Engineer: How does a small protein cover a surface that mixes greasy side chains with polar groups and an open strand edge? The target is the DNA binding domain of a gammaproteobacterial 6-O-methylguanine DNA methyltransferase, and the design is a 75-residue minibinder.

Target: MVAVELKQMIWQIVALIPEGKVATYGQVAKLCGYPGYARYVGQTLKQLPKDTLLPWHRVINAKGKIAFPVNTQAFQSQAMRLHDEGVKVIAGSISLKQYAWDGIVSEP

Starting design: QVVEVTEEGAQRMLRNYLVVARKNKRLLAKEGVDFDAFVRAVEAGEEYEPPSPRVARMLIIPKEIRKLKLKLKAQ

Analyst: It has to bury nonpolar surface while replacing the hydrogen bonds lost to water. All structures and binding effects here are computed, not measured. The starting design pairs a short strand with the target's N-terminal strand and lays its first and third helices alongside. Each variant is compared with the reference, the best design so far.

Engineer: What do the binder swaps Asn24Val and Glu64Asn do?

Analyst: Predicted affinity is lower. Asn24, in the first helix, rests on target Leu53, while Glu64, in the third, grazes target Gln8. The variant's placement is uncertain, so neither swap can be singled out.

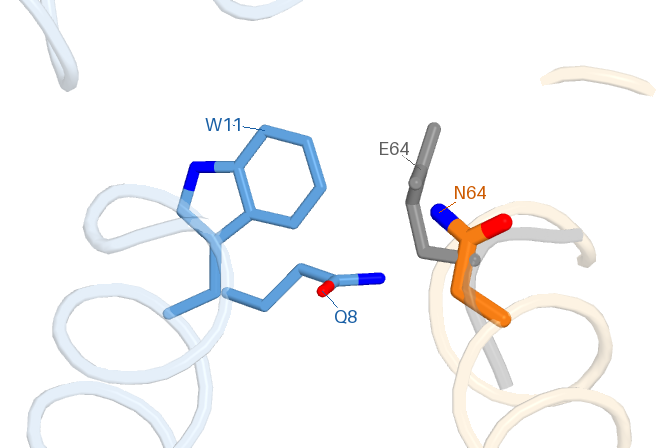
Glu64Asn overlaid on the reference pose near target Gln8 and Trp11, with the old side chain gray, the new one orange and target residues blue. The close-ups each come from a single predicted structure, whose polar contacts are dashed; the text goes by what most predictions agree on, which may be fewer bonds.

Engineer: And Arg12Ala with Lys71Tyr?

Analyst: Predicted affinity is much lower, with no reliable pose. Both swaps remove a positive charge from a helix, but neither original residue touches the target consistently, so contacts don't explain the loss.

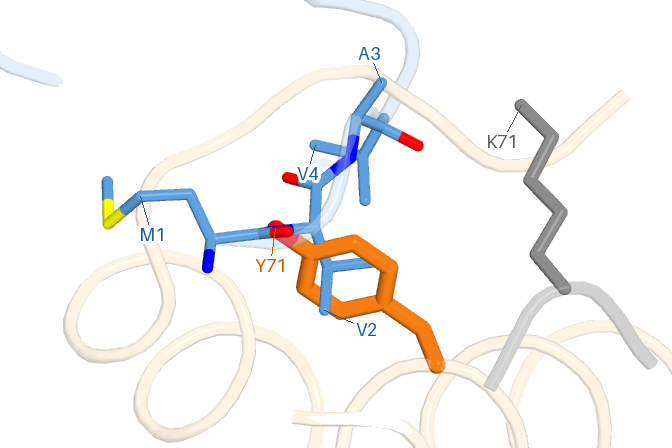
Lys71Tyr overlaid on the reference pose near target Met1, Val2, Ala3 and Val4.

Engineer: What about Glu4Phe and Val5Ser?

Analyst: Predicted affinity falls sharply, and the docking becomes uncertain. In the binder's strand, Glu4 lies against target Met1, while Val5 pairs backbones with target Val2 and touches target Val4 and Met9. Small, polar serine may be a poor substitute there, though phenylalanine could contribute.

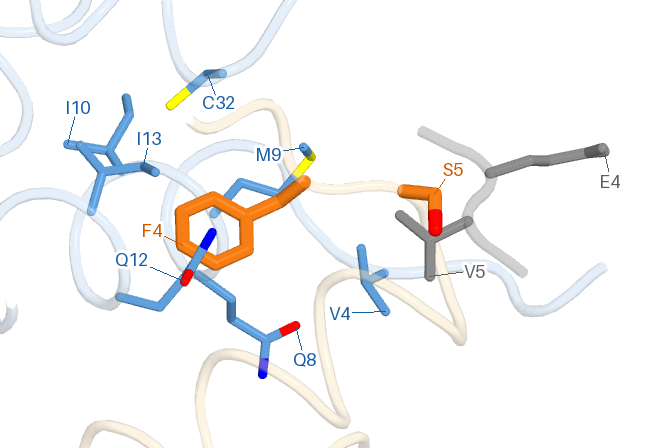
Glu4Phe and Val5Ser overlaid on the reference pose near target Val4, Gln8 and Met9.

Engineer: Asn16Leu with Leu18Lys?

Analyst: This variant has far lower predicted affinity and no dependable placement. In the first helix, Asn16 hydrogen-bonds to target Gln12 and touches target Leu16, while Leu18 has no lasting contact. Leucine cannot make that side-chain bond, which may matter in this reference.

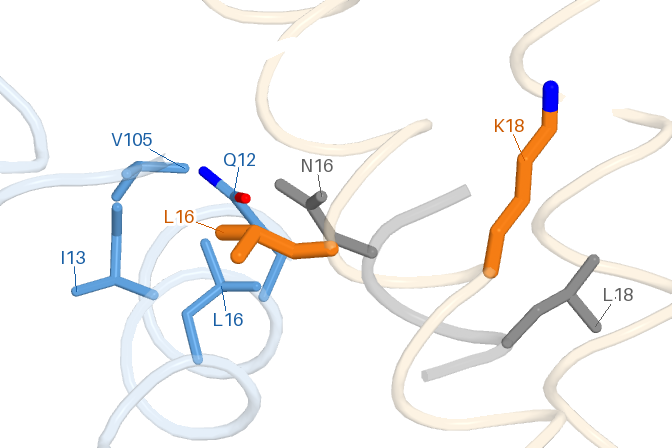
Asn16Leu and Leu18Lys overlaid on the reference pose near target Gln12, Leu16 and Val105.

Engineer: How do Glu7Leu and Met13Gln fare?

Analyst: Predicted affinity is much lower, and the pose is unresolved. Both lie in the first helix, where Glu7 only brushes target Val2 but Met13 nestles among target Val4, Gln8, Met9 and Gln12. Burying a polar amide in place of methionine is a plausible cost.

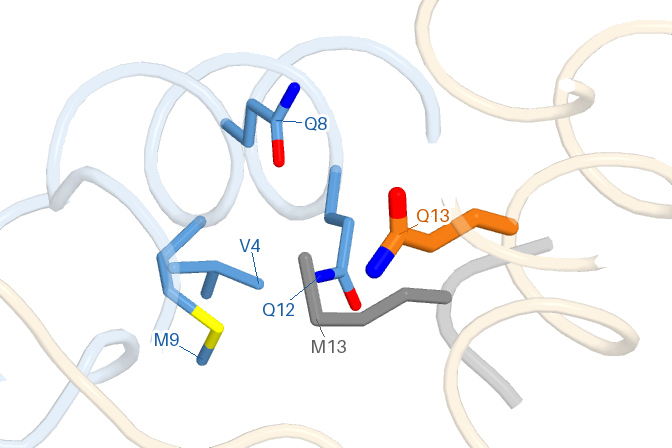
Met13Gln near target Val4, Gln8, Met9 and Gln12.

Engineer: Gln1Trp and Glu4Ile?

Analyst: They leave predicted affinity far lower. The binder's terminal Gln1 lies against target Leu6 and shares a backbone hydrogen bond with it, and Glu4 meets target Met1. Tryptophan may be too bulky, but no trustworthy pose emerges to show that.

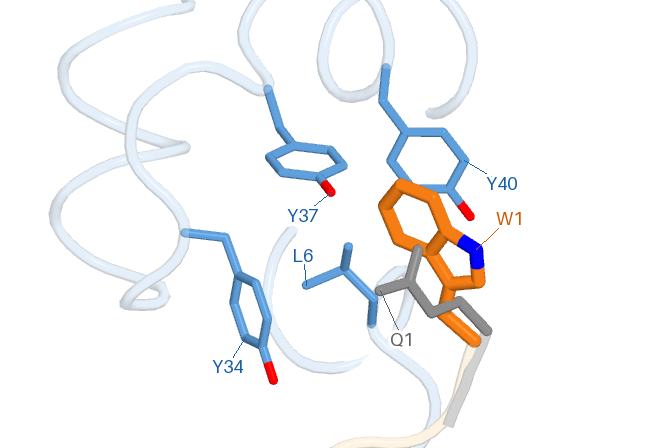
Gln1Trp near target Leu6, Tyr34, Tyr37 and Tyr40.

Engineer: What happens with Val5Pro and Arg12His?

Analyst: Predicted affinity drops steeply, and placement is unclear. Proline lacks a backbone NH and suits strands poorly, so it probably disrupts the pairing of Val5 with target Val2. Arg12 has no persistent contact to lose.

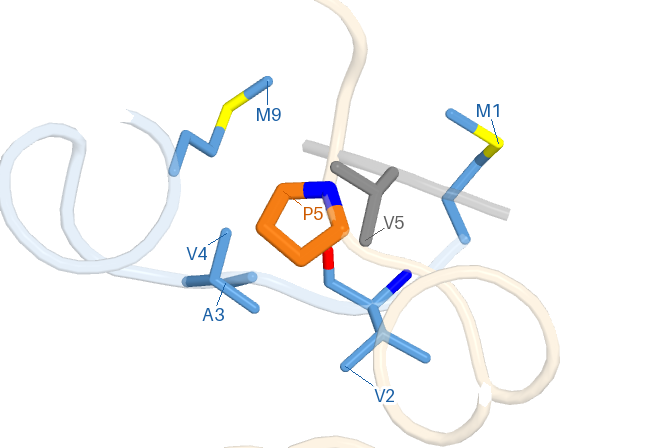
Val5Pro overlaid on the reference pose near target Val2, Val4 and Met9.

Engineer: Take Asn16Leu, Val20Met, Asn24Met and Met58Phe together.

Analyst: Predicted affinity is far lower, without a credible pose. Val20, Asn24 and the third helix's Met58 all meet target Leu53. Larger side chains may crowd that patch, and position 16 also gives up its means of bonding to target Gln12.

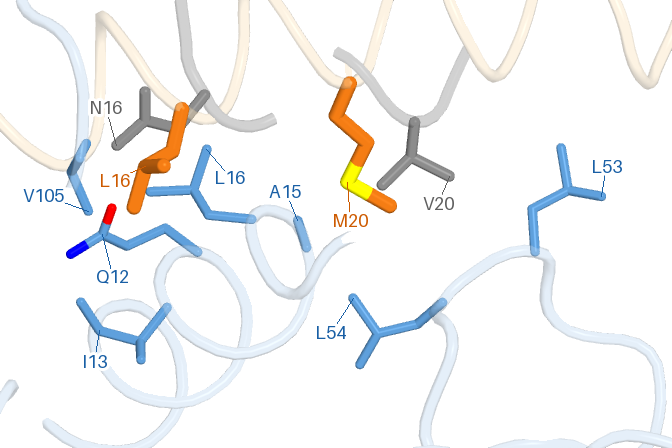
Val20Met and Asn16Leu overlaid on the reference pose near target Gln12, Leu16 and Leu53.

Engineer: Arg15His and Val19Gly?

Analyst: Much lower predicted affinity follows, with uncertain docking. Arg15 has no regular partner and Val19 only skims target Ala15, so contacts say little. Glycine may loosen the first helix.

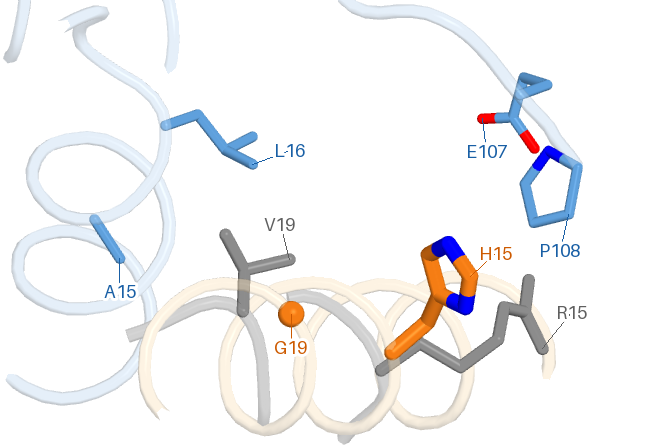
Arg15His and Val19Gly overlaid on the reference pose near target Ala15, Leu16 and Glu107.

Engineer: What about Glu4Gly and Arg57Lys?

Analyst: Predicted affinity is much lower, and no placement is convincing. Arg57, in the third helix, touches target Pro49 and forms a salt bridge with target Asp51. Lysine keeps the charge but changes its geometry, while glycine removes the side chain beside target Met1 and may slacken the strand.

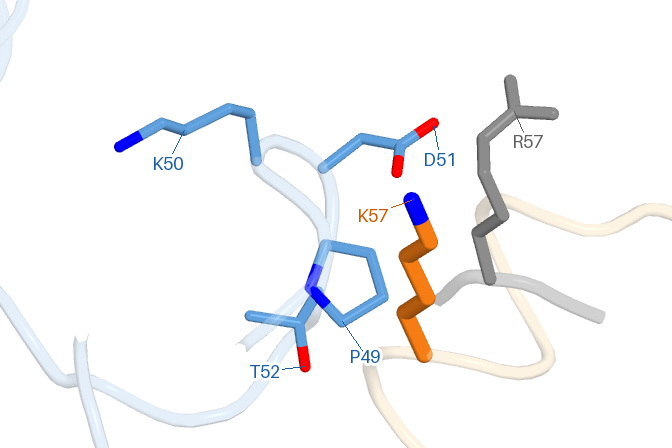
Arg57Lys overlaid on the reference pose near target Pro49, Lys50 and Asp51.

Engineer: And Glu4Leu with Lys67Leu?

Analyst: Predicted affinity is higher, and this becomes the reference. Position 4 moves from target Met1 to target Ala3, a reasonable nonpolar partner for leucine. Position 67, in the third helix, has no stable contact before or after, so any effect may be indirect. The swaps cannot be credited separately.

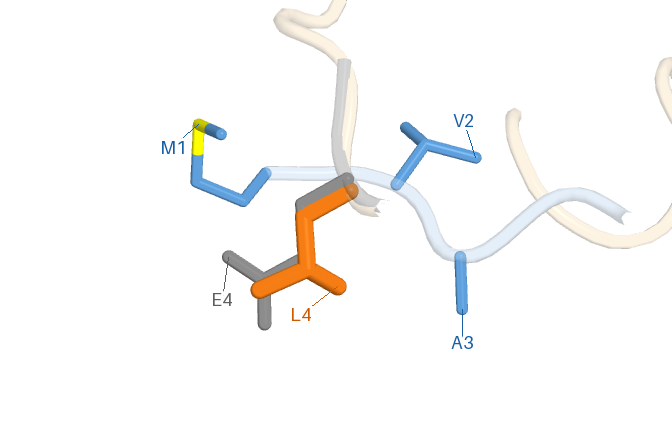
Glu4Leu near target Met1, Val2 and Ala3.

Engineer: What do Gly9Leu and Ile60Glu do?

Analyst: Predicted affinity is much higher, and both carry forward. Gly9 has no consistent contact, whereas Leu9 reaches target Met9, plausibly adding hydrophobic burial and steadying the first helix. In the third helix, Ile60 touches target Trp11, Leu48 and Pro49, and glutamate keeps only Pro49.

The binder's N-terminal region also adjusts. Gln1 gains a hydrogen bond to target Tyr40, and Leu4 and Thr6 meet target Met1, while Val3 and Ala10 lose some packing. Leu9 is the easier explanation, but it is not isolated.

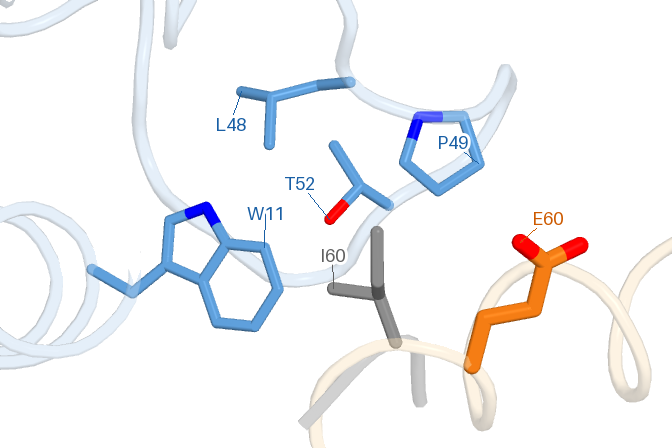
Ile60Glu near target Trp11, Leu48 and Pro49.

Engineer: How about Leu4Glu, Thr6Ser, Asn16Leu and Leu18Lys?

Analyst: The set gives higher predicted affinity and becomes the reference. Restored Glu4 keeps target Met1, gives up target Ala3 and gains a backbone-mediated hydrogen bond with target Tyr34. Ser6, in the adjoining loop, retains only a slight touch on target Met1. Binder Leu16 loses target Gln12 but stays against target Leu16 and Val105, suitably greasy neighbors. Lys18 lets go of target Pro108.

Elsewhere, Gln1 gains contacts, and binder Lys23 no longer sits near the like-charged target Arg58. The swaps at 16 and 18 were unfavorable in the starting design, so their effect appears to depend on the surrounding sequence.

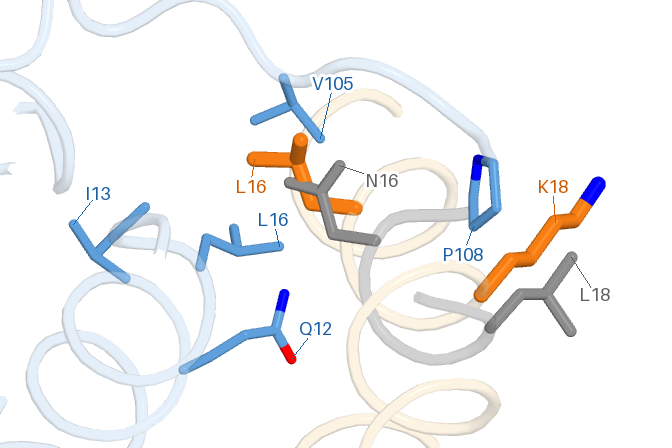
Asn16Leu and Leu18Lys near target Gln12, Leu16, Val105 and Pro108.

Engineer: Leu28Phe and Ile61Met?

Analyst: Predicted affinity is essentially unchanged, so the reference stays. Leu28, in the first helix, touches target Leu53, and Ile61, in the third, meets target Trp11, Leu48 and Pro49. Neither replacement holds a contact. The pose shifts, and binder Val3, Val5 and Ala10 gain packing on the target strand, which may offset these losses and others at Gln1 and Leu9.

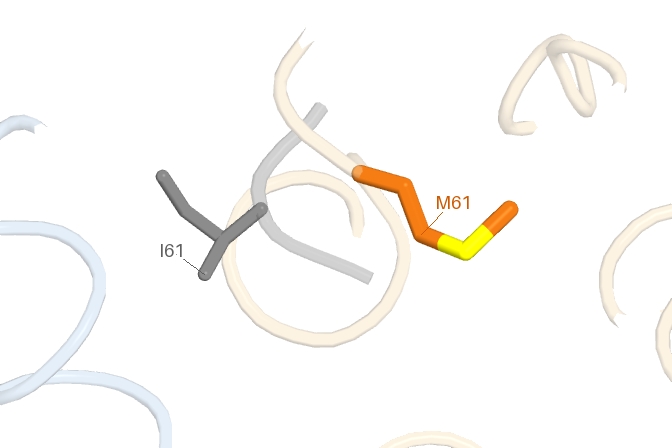
Ile61Met, with the old binder overlaid on the new pose and no target residue close enough to draw.

Engineer: What about Val5Ile, Leu9Trp, Val20Thr and Met58Gly?

Analyst: Predicted affinity is far lower, with no secure pose. Val5 and Leu9 share target Met9, and Leu9 also meets target Cys32 and Tyr34, so larger residues may not fit. Threonine brings a hydroxyl toward target Ala15 and Leu16, and glycine removes the side chain lying on target Asp51 and Leu53. Any could contribute.

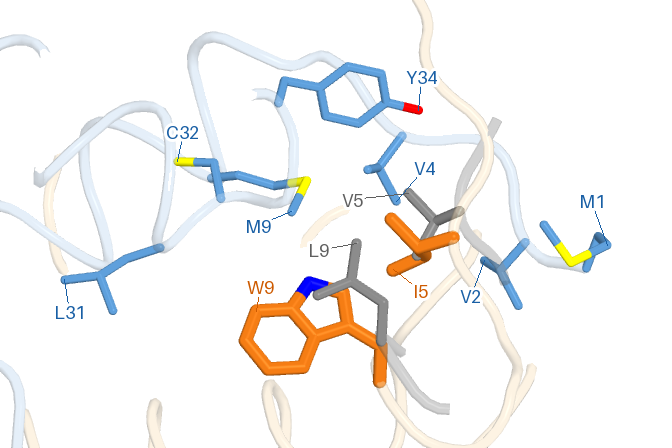
Val5Ile and Leu9Trp near target Val4, Met9, Cys32 and Tyr34.

Engineer: Gln1Met, Arg12Phe, Glu64Val and Gln75Met?

Analyst: Predicted affinity falls a long way, and the placement is doubtful. In this reference, Arg12 hydrogen-bonds to the backbone of target Leu31, and Glu64 to target Gln8. Their nonpolar replacements cannot, which may explain the decline. At the binder's ends, Gln1 lies among target Leu6, Tyr37 and Tyr40, and Gln75 against target Met1 and Val2.

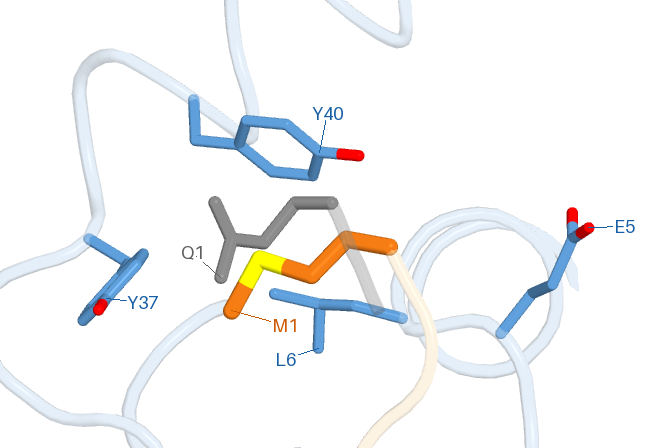
Gln1Met near target Glu5, Leu6, Tyr37 and Tyr40.

Engineer: And Leu9Thr, Leu16Ile, Val20Trp and Leu67Ser?

Analyst: Predicted affinity is much lower. Thr9 loses target Met9, Cys32 and Tyr34, while Ile16 and Trp20 keep their predecessors' partners and Ser67 drops a faint touch on target Gln8. Gln1 also loses packing, and new contacts, including a hydrogen bond from Glu60 to target Gln8, apparently do not compensate. The short, polar residue at 9 is a plausible cause, though not an isolated one.

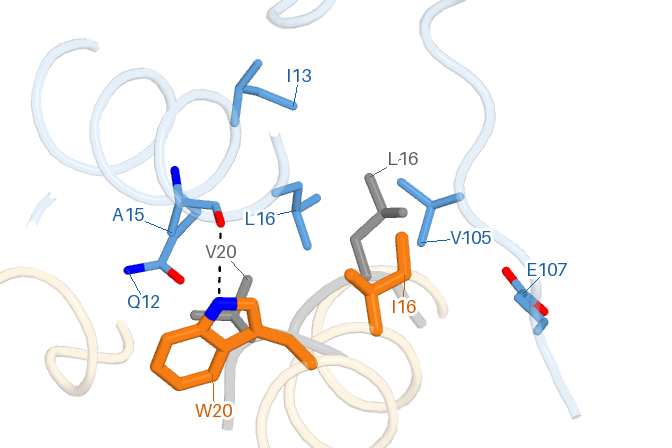
Leu16Ile and Val20Trp near target Ala15, Leu16 and Val105.

Engineer: Which design comes out best?

Analyst: The one carrying Thr6Ser, Gly9Leu, Asn16Leu, Leu18Lys, Ile60Glu and Lys67Leu, with Glu4 restored. Its predicted affinity is far higher than the starting design's, and its interface is modelled with confidence.

Final design: QVVEVSEELAQRMLRLYKVVARKNKRLLAKEGVDFDAFVRAVEAGEEYEPPSPRVARMLEIPKEIRLLKLKLKAQ

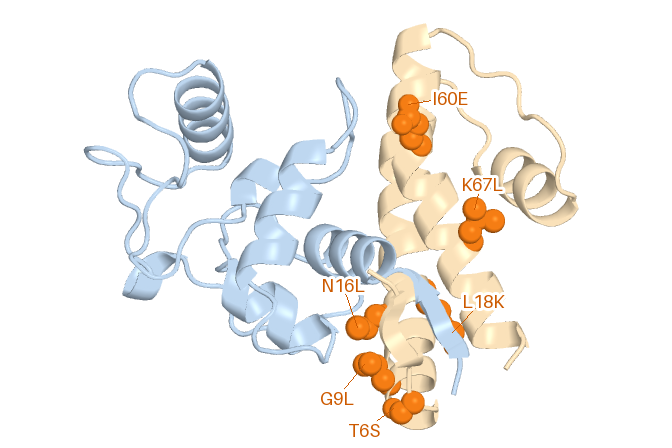
The final complex, with the target pale blue, the binder pale orange and side chains that differ from the start as orange spheres.

Engineer: So what does this target want from a binder?

Analyst: The predictions favor a strand that pairs binder Val3 and Val5 with target Val4 and Val2, with Gln1 anchoring its tip. Beside it, they favor medium-sized nonpolar side chains: Leu9 against target Met9, Cys32 and Tyr34, Met13 against target Met9 and Ile13, and Leu16 and Val20 around target Leu16. On the third helix, Met58 covers target Leu53, while Ile61 and Ile65 meet target Trp11, although Ile61 appears replaceable.

Polar partners complete the modelled interface, with binder Arg12 at the backbone of target Leu31, Glu64 at target Gln8, and Arg54 and Arg57 at target Asp51. The predictions disfavor proline or glycine in the strand, new glycines in the helices, polar residues at 5, 9 or 13, tryptophan at 1, 9 or 20, and wholesale replacement of hydrogen-bonding side chains with greasy ones. Because the swaps come in groups, each single-position preference remains an inference.